# Editing a nanobody against a gamma-glutamylcyclotransferase AIG2-like domain-containing protein

The target is a gamma-glutamylcyclotransferase AIG2-like domain-containing protein.

Target sequence, possibly a single domain: MLSLFVYGTLGPNRPNAHILENMGGTWATAYVHSELHAKGWGAALGFPGILLNENASTVQGFVFFSENLAQHWTMLDEFEGEGYVRSPVQATLIETGECINTWIYSLK

Starting nanobody, numbered sequentially rather than by an antibody scheme: QWQLVESGGGLVQAGGSLRLSCTASGFTFSRYNMGWYRQTAGNEREWVALISRKGSALYADSVKGRFTISRDNAKNTVYLQMNSLKPEDTAVYYCTALPSLAGLSEGDQYWGQGTPVTVSS

This is the structural model for those sequences.
Amino acid sequence: MLSLFVYGTLGPNRPNAHILENMGGTWATAYVHSELHAKGWGAALGFPGILLNENASTVQGFVFFSENLAQHWTMLDEFEGEGYVRSPVQATLIETGECINTWIYSLK
Amino acid sequence: QWQLVESGGGLVQAGGSLRLSCTASGFTFSRYNMGWYRQTAGNEREWVALISRKGSALYADSVKGRFTISRDNAKNTVYLQMNSLKPEDTAVYYCTALPSLAGLSEGDQYWGQGTPVTVSS
């Protein structure tokens, strides 16, 4: 599974897109079923992010496809840090309607 | 209230060096990735360097081998050592903090006010 769903600043034309794009790869618009928790920064307010929930409404984002992800997962996991886990998720590609299995960084 | 305060910018001749500092307060520094971006007038901010909470660093190709990012969690400070400076490095340099990369909105990324760097030929 050589793809990652992103829903924030790692996305295309966003401040941190270069982290993924420097690997070489392609983007697709997509959504997942999850709960988006937009909280302030810091331990007292919790961490912002997604809680996976198959019965929740959709969160739109992007899937990044790259054969080079396998050699970069350790670095990406390190930048996501505590409070997040790399989890499998089903994403639906908006342009085609195709459902794929991909990775997401979700709240623990 | 969180705060990021950059310092160390200034005027330097090409080939010279500067060390930028950014001191953080109002959040748990050790839980955040830190970075440096730069901006020239009329352009979008350009990524320069990023350092993880564990000290792993990433660099833009234009600065690899010349710039070094580091952090000191005891001082809540991130540094950018800039060596072999070129006129094209002239920009306002911004410090940034982010707790995560994949799930953040732009409002979750903290930015400093910037420190200007001018490299004369």
């Amino acid at each position: 599974m050589l793809s990652l769903f992103v829903y924030g600043t790692l996305g295309p034309n966003r401040p941190n897109a270069h982290i993924l794009e420097n690997m070489g790869g392609t983007w697709a618009t997509a959504y997942v079923h999850s709960e988006l928790h937009a909280k302030g920064w810091g331990a007292a307010l919790g961490f912002p992010g997604i809680l996976l929930n198959e019965n929740a409404s959709t969160v739109q984002g992007f899937v990044f496809f790259s054969e080079n992800l396998a050699q970069h997962w350790t670095m990406l996991d390190e930048f996501e840090g505590e409070g997040y886990v790399r989890s499998p998720v089903q994403a639906t590609l908006i342009e085609t309607g195709e459902c794929i299995n991909t990775w997401i960084y979700s709240l623990k | 209230q969180w705060q990021l305060v950059e310092s160390g910018g200034g005027l330097v001749q090409a080939g010279g060096s500067l060390r930028l500092s950014c001191t953080a307060s109002g959040f748990t520094f050790s839980r955040y990735n830190m970075g440096w971006y730069r901006q020239t007038a009329g352009n979008e901010r350009e990524w320069v360097a990023l350092i993880s909470r564990k000290g792993s660093a990433l660099y833009a190709d234009s600065v690899k081998g010349r710039f070094t990012i580091s952090r000191d969690n005891a001082k809540n400070t991130v540094y950018l050592q800039m060596n072999s400076l070129k006129p094209e490095d002239t920009a306002v340099y911004y410090c940034t903090a982010l707790p995560s990369l994949a799930g953040l909105s732009e409002g979750d990324q903290y930015w400093g006010q910037g420190t200007p760097v001018t490299v004369s030929s």

All structures and binding outcomes here are computed predictions, not laboratory measurements.

## 1. N33D and A102F

The binder's Asn33, in CDR1, rests on target Phe79 and hydrogen-bonds to its backbone. Ala102, in CDR3, touches target Tyr105, and its backbone bonds to target Gly8 and Glu80.

Modelling N33D with A102F suggests much better binding, and this mutant becomes the baseline, the design that subsequent edits build on.

The binder shifts, and Phe102 sits among target Leu10, Leu76, Glu80, Tyr84 and Tyr105. Its ring plausibly fills a largely hydrophobic pocket that alanine cannot. Asp33 lies against target Phe79 and Glu80, despite sharing the latter's charge, while binder Ser52 takes over the bond to Phe79's backbone. Neither edit can be credited alone.

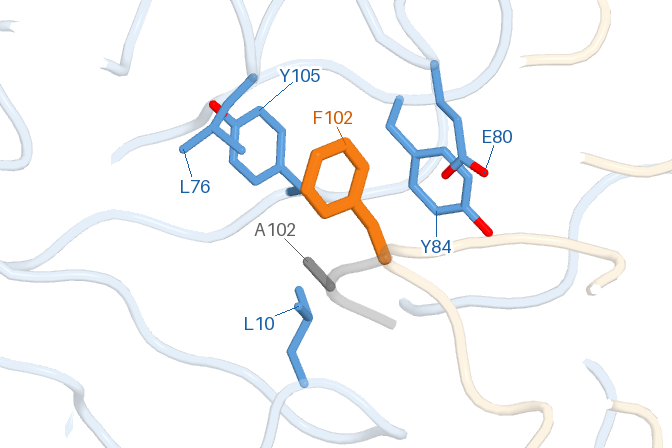
A102F, with the old side chain gray, the new one orange, and target Leu10, Leu76, Glu80, Tyr84 and Tyr105 blue. These views use one predicted model apiece and draw its polar contacts as dashes; the text counts only contacts that most of the models share.

## 2. G103Q and L104Y

In CDR3, Gly103 only grazes the target around Tyr7, Pro48 and Tyr84, while Leu104 leans on target Tyr7 and Leu36.

With G103Q and L104Y, predicted binding moves sharply downward. The baseline stays.

Gln103 reaches target Tyr7, Tyr84 and Tyr105, and Tyr104 meets target Thr9 and Asn16. However, binder Phe102 loses its backbone bond to target Tyr7, so the added bulk may displace the loop.

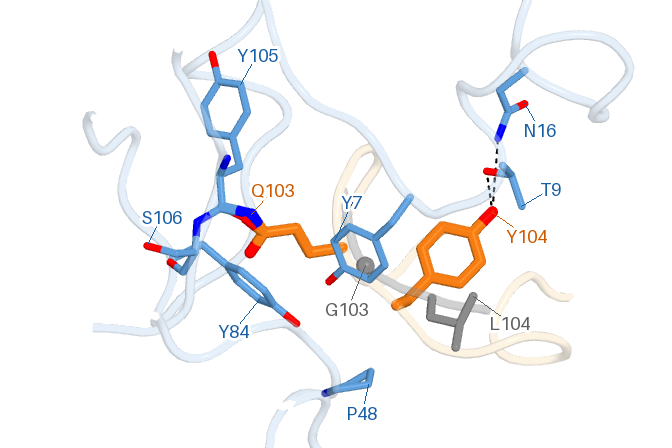
G103Q and L104Y near target Tyr7, Thr9, Asn16, Tyr84 and Tyr105.

## 3. F102Y and G103Y

These edits add a hydroxyl to the binder's pocket-filling Phe102 and a ring to Gly103, which has little target contact.

If the binder takes on both, its engagement is expected to be severely impaired. Neither is kept.

Tyr102 hydrogen-bonds to the backbone of target Leu76 but gives up the bond to target Tyr7. Tyr103 lies against target Tyr7, Leu36 and Pro48. Burying a hydroxyl, or losing glycine's flexibility, may cost more than these contacts return.

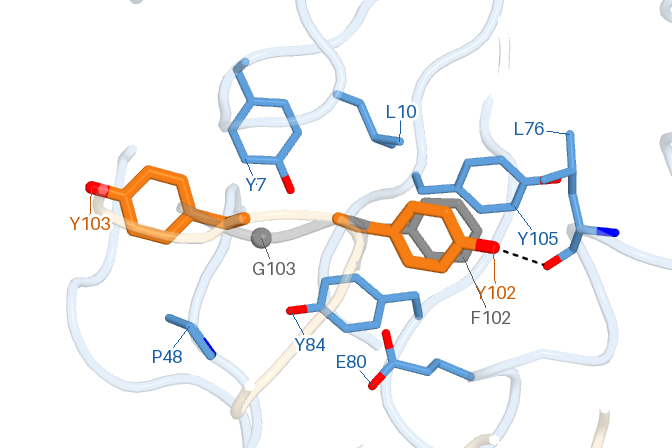
F102Y and G103Y among target Tyr7, Leu10, Pro48, Leu76 and Tyr84.

## 4. I51V and L58F

In CDR2, Ile51 just brushes target Phe79, while Leu58 covers the target's helical Met75 and Phe79.

In a word, the prediction for I51V with L58F is worse, and by a wide margin. The baseline holds.

Val51 has no stable contact. Phe58 adds target Glu78, but binder Ser52 loses its bond to target Phe79. The ring may crowd the helix, or valine may support CDR2 less well from within.

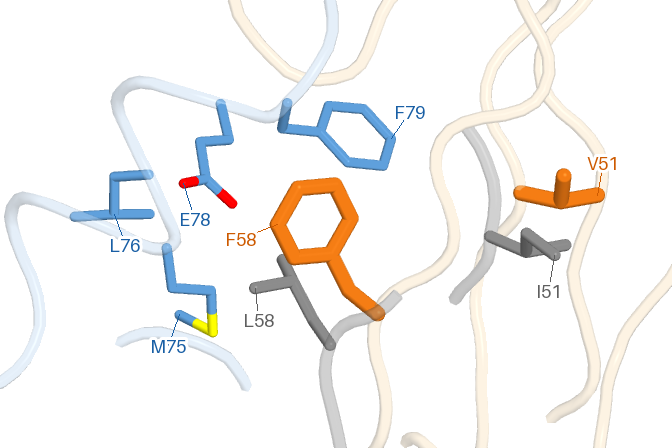
L58F and I51V with target Met75, Leu76, Glu78 and Phe79.

## 5. K54E and F102M

Lys54, in CDR2, lies against target Glu82, and binder Phe102 reaches Leu76 in the target's pocket.

In the K54E and F102M mutant, the modelled interaction is weakened, so both edits are dropped.

Glu54 puts a negative charge beside target Glu82. Met102 stays in the pocket but loses target Leu76 and the bond to target Tyr7. Repulsion and poorer filling could both contribute.

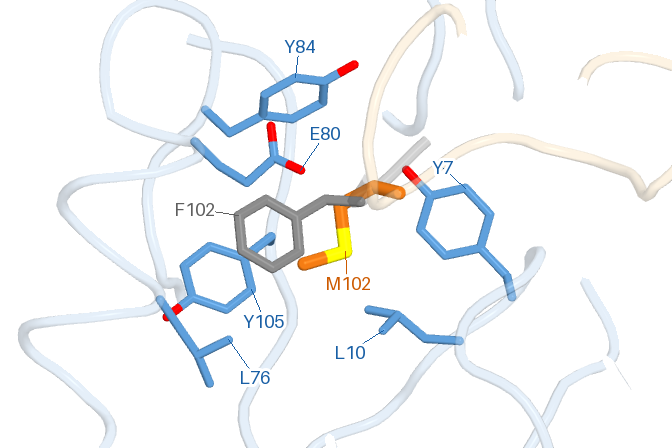
F102M among target Tyr7, Leu10, Leu76, Glu80, Tyr84 and Tyr105.

## 6. P99L and F102A

Pro99, in CDR3, scarcely meets target Glu80. The second edit returns the binder's pocket residue, Phe102, to alanine.

Modelling P99L with F102A suggests poorer binding, leaving the baseline unchanged.

The binder moves, and Leu99 gains target Phe47 and a backbone bond to target Gly81. Ala102 retains only target Tyr105 and the bond to Glu80. The vacated pocket is a likely cause, though P99L may share responsibility.

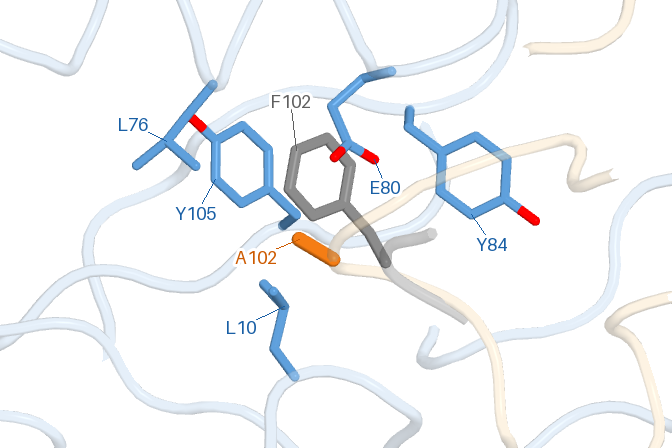
F102A with target Leu10, Leu76, Glu80, Tyr84 and Tyr105.

## 7. D33E and R53W

Binder Asp33 touches target Phe79 and Glu80. Arg53, in CDR2, rests on target Phe47 and forms a salt bridge with Glu82.

For D33E with R53W, the predicted direction of binding is steeply downward. Neither carries forward.

In a shifted complex, Glu33 keeps only target Phe79, and Trp53 lies on target Gly81 and Glu82. Binder Arg31 takes over the salt bridge, but Ser52 loses its bond to target Phe79. The larger side chains may unseat this region.

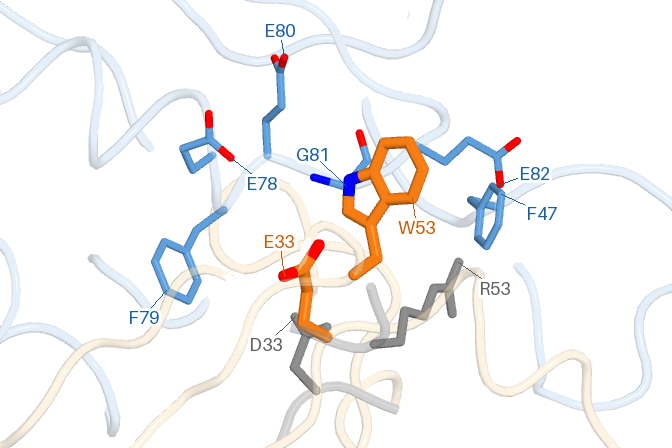
D33E and R53W near target Phe47, Phe79, Glu80, Gly81 and Glu82.

## 8. R53N and S105T

Binder Arg53 pairs with target Glu82 and touches Phe47, while Ser105, in CDR3, only skims target Thr9.

If the binder takes on R53N and S105T, its engagement is predicted to be enhanced. This mutant is the new baseline.

Asn53 hydrogen-bonds to target Glu82. Thr105 settles against target Tyr7, Gly8 and Leu36, and binder Leu104 gains a backbone bond to target Thr9. Threonine's extra methyl plausibly helps seat the loop, although the two effects are not separated.

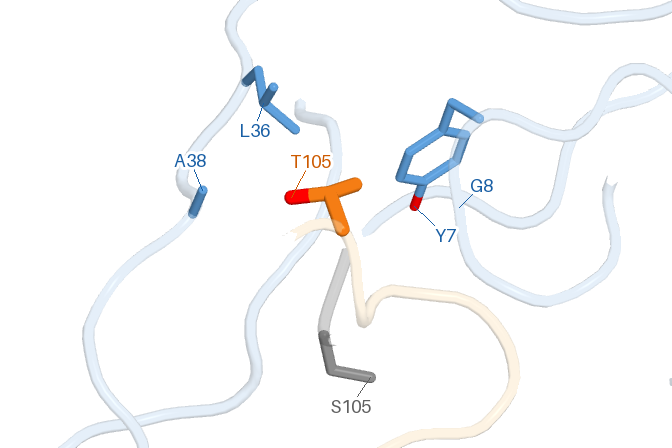
S105T beside target Tyr7, Gly8, Leu36 and Ala38.

## 9. N53R and L58I

Binder Asn53, bonded to target Glu82, reverts to arginine. Leu58, on target Met75 and Phe79, becomes its beta-branched isomer.

The one-word prediction for N53R with L58I is better. Both join Thr105 in the baseline.

Arg53 returns to target Phe47 without its earlier salt bridge. Ile58 keeps target Met75 and Phe79 and adds Ile19, which binder Leu50 releases. Isoleucine's shape may suit this hydrophobic patch, but the restored arginine could also contribute.

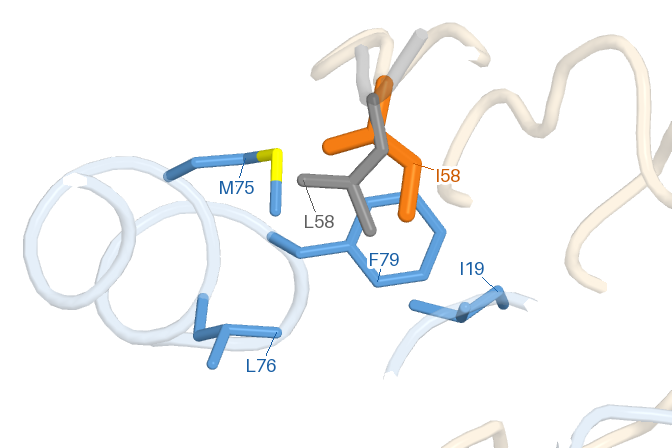
L58I with target Ile19, Met75, Leu76 and Phe79.

## 10. L50F and S100H

Leu50, in CDR2, touches target Phe79. Ser100, in CDR3, sits against target Pro48 and hydrogen-bonds to Tyr84.

In the L50F and S100H mutant, the computed interaction is greatly weakened. The baseline remains.

The binder repositions, with Phe50 adding target Ile19. His100 contacts target Phe47, Glu80 and Tyr84 but lacks serine's hydrogen bond. The rings may need more room than the baseline arrangement allows.

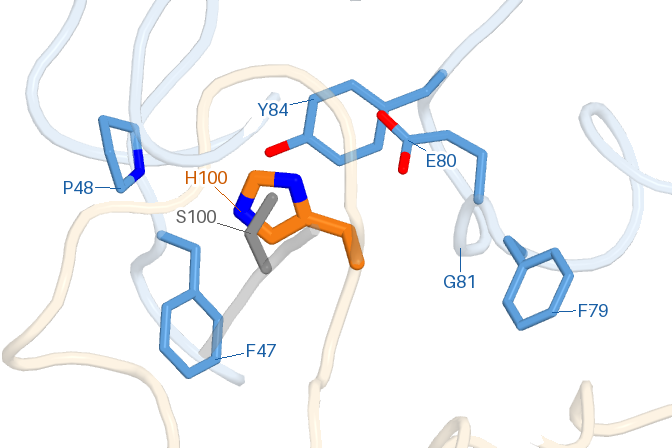
S100H near target Phe47, Pro48, Glu80 and Tyr84.

## 11. D33F and L101I

Binder Asp33 adjoins target Phe79 and Glu80. Leu101, in CDR3, nestles among target Leu10, Asn16, Ile19 and Phe79, its backbone bonded to Glu80.

Modelling D33F with L101I suggests far poorer binding, and both are discarded.

No reliable arrangement of the complex emerges, so contacts cannot explain the result.

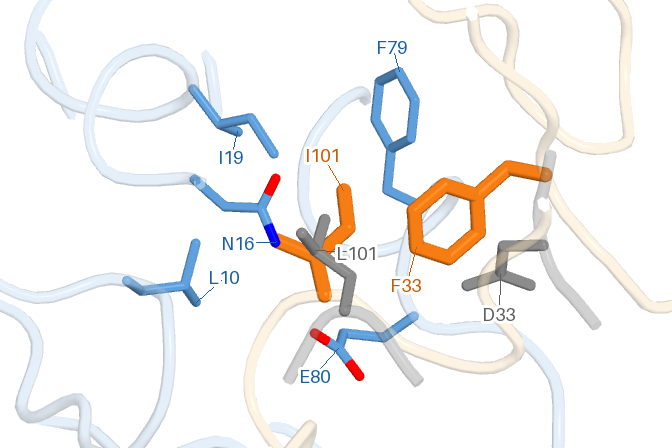
L101I and D33F with target Leu10, Asn16, Ile19, Phe79 and Glu80.

## 12. D33I and T105D

The binder loses a charge at Asp33, beside target Phe79 and Glu80, and gains one at Thr105, which touches target Tyr7 and Leu36.

Under D33I and T105D, predicted binding heads sharply downward. The baseline stands.

Asp105 trades its packing for a salt bridge with target Arg14. Ile33 touches only target Phe79, whose bond to binder Ser52 disappears. The new charge pair apparently cannot offset these losses.

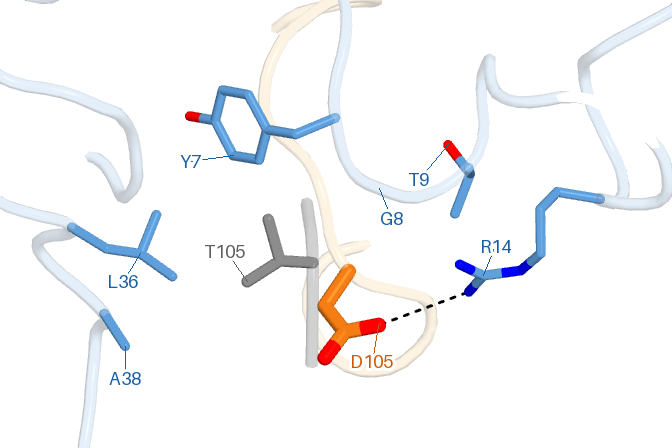
T105D near target Tyr7, Thr9, Arg14 and Leu36.

## 13. D33Y and T105M

The same binder positions now grow larger: Asp33 beside target Phe79 and Glu80, and Thr105 on target Tyr7 and Leu36.

If the binder adopts D33Y and T105M, its engagement is expected to suffer greatly. Neither is retained.

Tyr33 hydrogen-bonds to target Glu80 and the Phe79 backbone, while Met105 touches target Tyr7 and Gly8 but misses Leu36. Binder Ser52 loses its bond, and Phe102 loses target Tyr84, suggesting that local gains disturb neighbouring anchors.

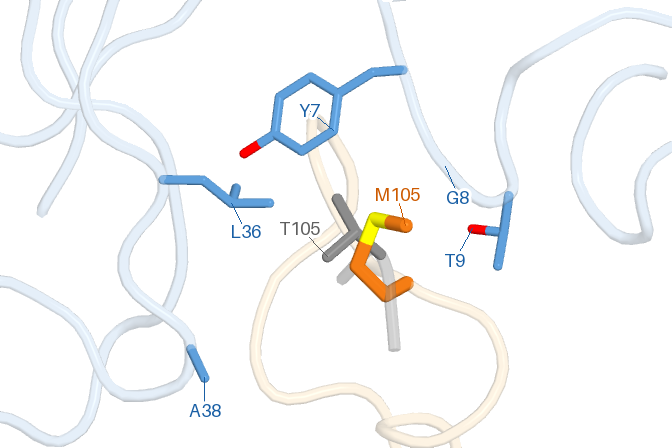
T105M with target Tyr7, Gly8, Thr9 and Leu36.

## 14. D33L and S56Y

The binder's Asp33 and its CDR2 residue Ser56 both touch target Phe79.

Summed up briefly, the prediction for D33L with S56Y is much worse. The baseline is unchanged.

Tyr56 spreads over target Met75, Glu78 and Phe79, while Leu33 lacks aspartate's contact with target Glu80. Binder Ser52 switches its bond from target Phe79 to Glu78, perhaps reflecting a less suitable placement of CDR2.

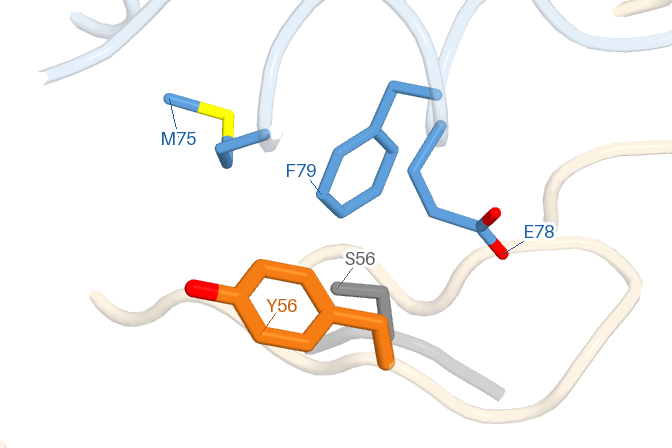
S56Y by target Met75, Glu78 and Phe79, with the old binder laid onto the new pose.

## 15. D33I and T105G

Binder Asp33, next to target Phe79 and Glu80, becomes isoleucine. Thr105 gives up the side chain resting on target Tyr7 and Leu36.

In this mutant, the modelled interaction is much weaker, and the edits are set aside.

Gly105 merely grazes target Thr9, Ile33 keeps only target Phe79, and binder Ser52 again loses its bond. Lost packing at either site could be responsible.

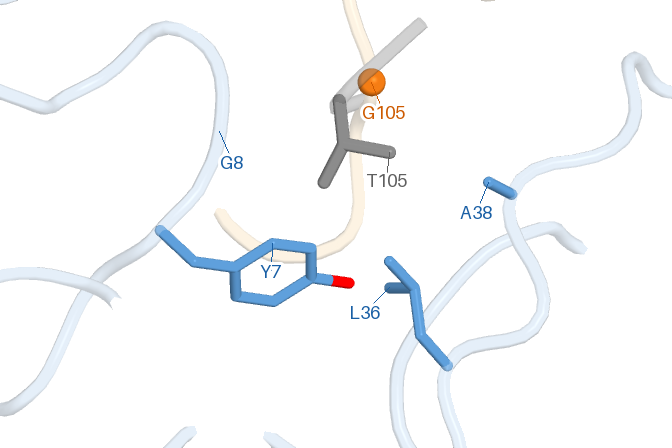
T105G beside target Tyr7, Gly8, Leu36 and Ala38.

## 16. S52T and L104Y

Binder Ser52 hydrogen-bonds to the backbone of target Phe79, and Leu104 pairs backbone to backbone with target Thr9.

Modelling S52T with L104Y suggests much poorer binding. The baseline stays.

The binder's placement is too uncertain to interpret. L104Y also appears in mutant 2, which casts suspicion on tyrosine here without isolating it.

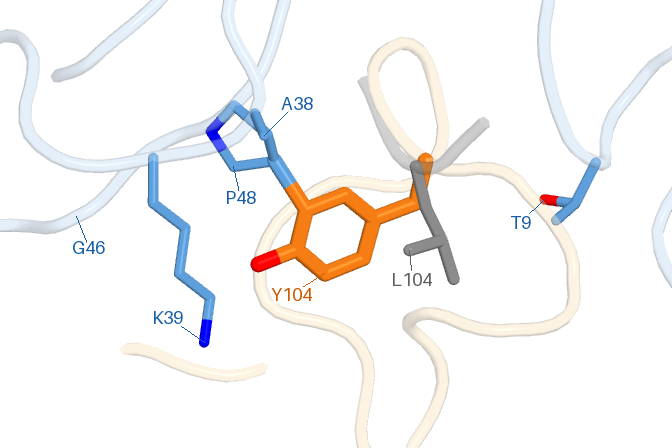
L104Y with target Thr9, Ala38, Lys39, Gly46 and Pro48.

## 17. D33G and K54R

Binder Asp33 loses the side chain touching target Phe79 and Glu80. Lys54, against target Glu82, changes shape but stays positive.

For D33G with K54R, predicted binding points steeply downward. Neither edit is kept.

The binder shifts, Gly33 makes no lasting contact, and Arg54 moves to target Glu78. Binder Ser52 loses its bond to target Phe79, consistent with Asp33 helping to position CDR2.

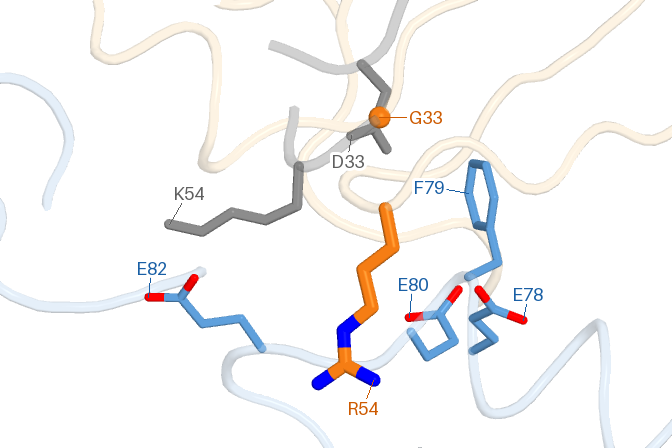
D33G and K54R near target Glu78, Phe79, Glu80 and Glu82.

## What the target wants from a binder

The best design is mutant 9, which carries N33D, L58I, A102F and S105T. Its interface is confidently modelled, and it is predicted to bind far better than the start.

Final sequence: QWQLVESGGGLVQAGGSLRLSCTASGFTFSRYDMGWYRQTAGNEREWVALISRKGSAIYADSVKGRFTISRDNAKNTVYLQMNSLKPEDTAVYYCTALPSLFGLTEGDQYWGQGTPVTVSS

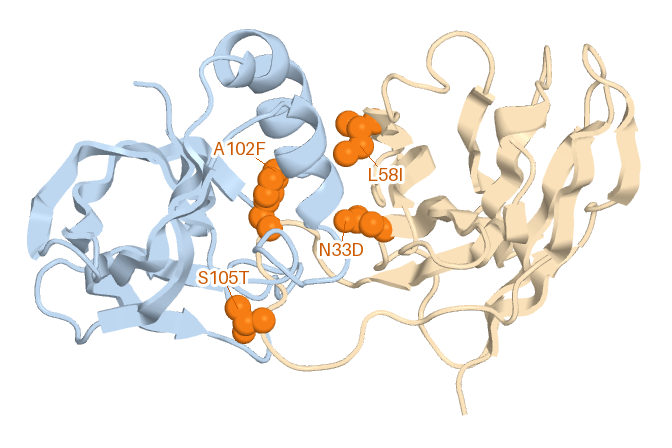
The final complex, with the target pale blue, the binder pale orange, and side chains that differ from the start as orange spheres.

The predictions favor hydrophobic side chains of matching shape. In CDR3, that means Phe102 in the pocket lined by target Leu10, Leu76, Tyr84 and Tyr105, Leu101 against target Ile19 and Phe79, and compact Thr105 on target Tyr7 and Leu36. In CDR2, Leu50 and Ile58 gather around target Phe79.

They also favor small polar residues: binder Ser52 bonded to the backbone of target Phe79, Ser100 bonded to target Tyr84, and Asp33. Every mutant replacing Asp33 is predicted to bind far worse, despite the like charge of nearby target Glu80. Each carries a second edit, however, and the contacts do not fully explain this preference.

With the same caution about paired edits, the predictions argue against aromatic rings at binder positions 50, 56, 58, 100 and 104, bulk at 103, and negative charge at 54 or 105. Extra contacts seem to offer little when they disturb the existing anchors.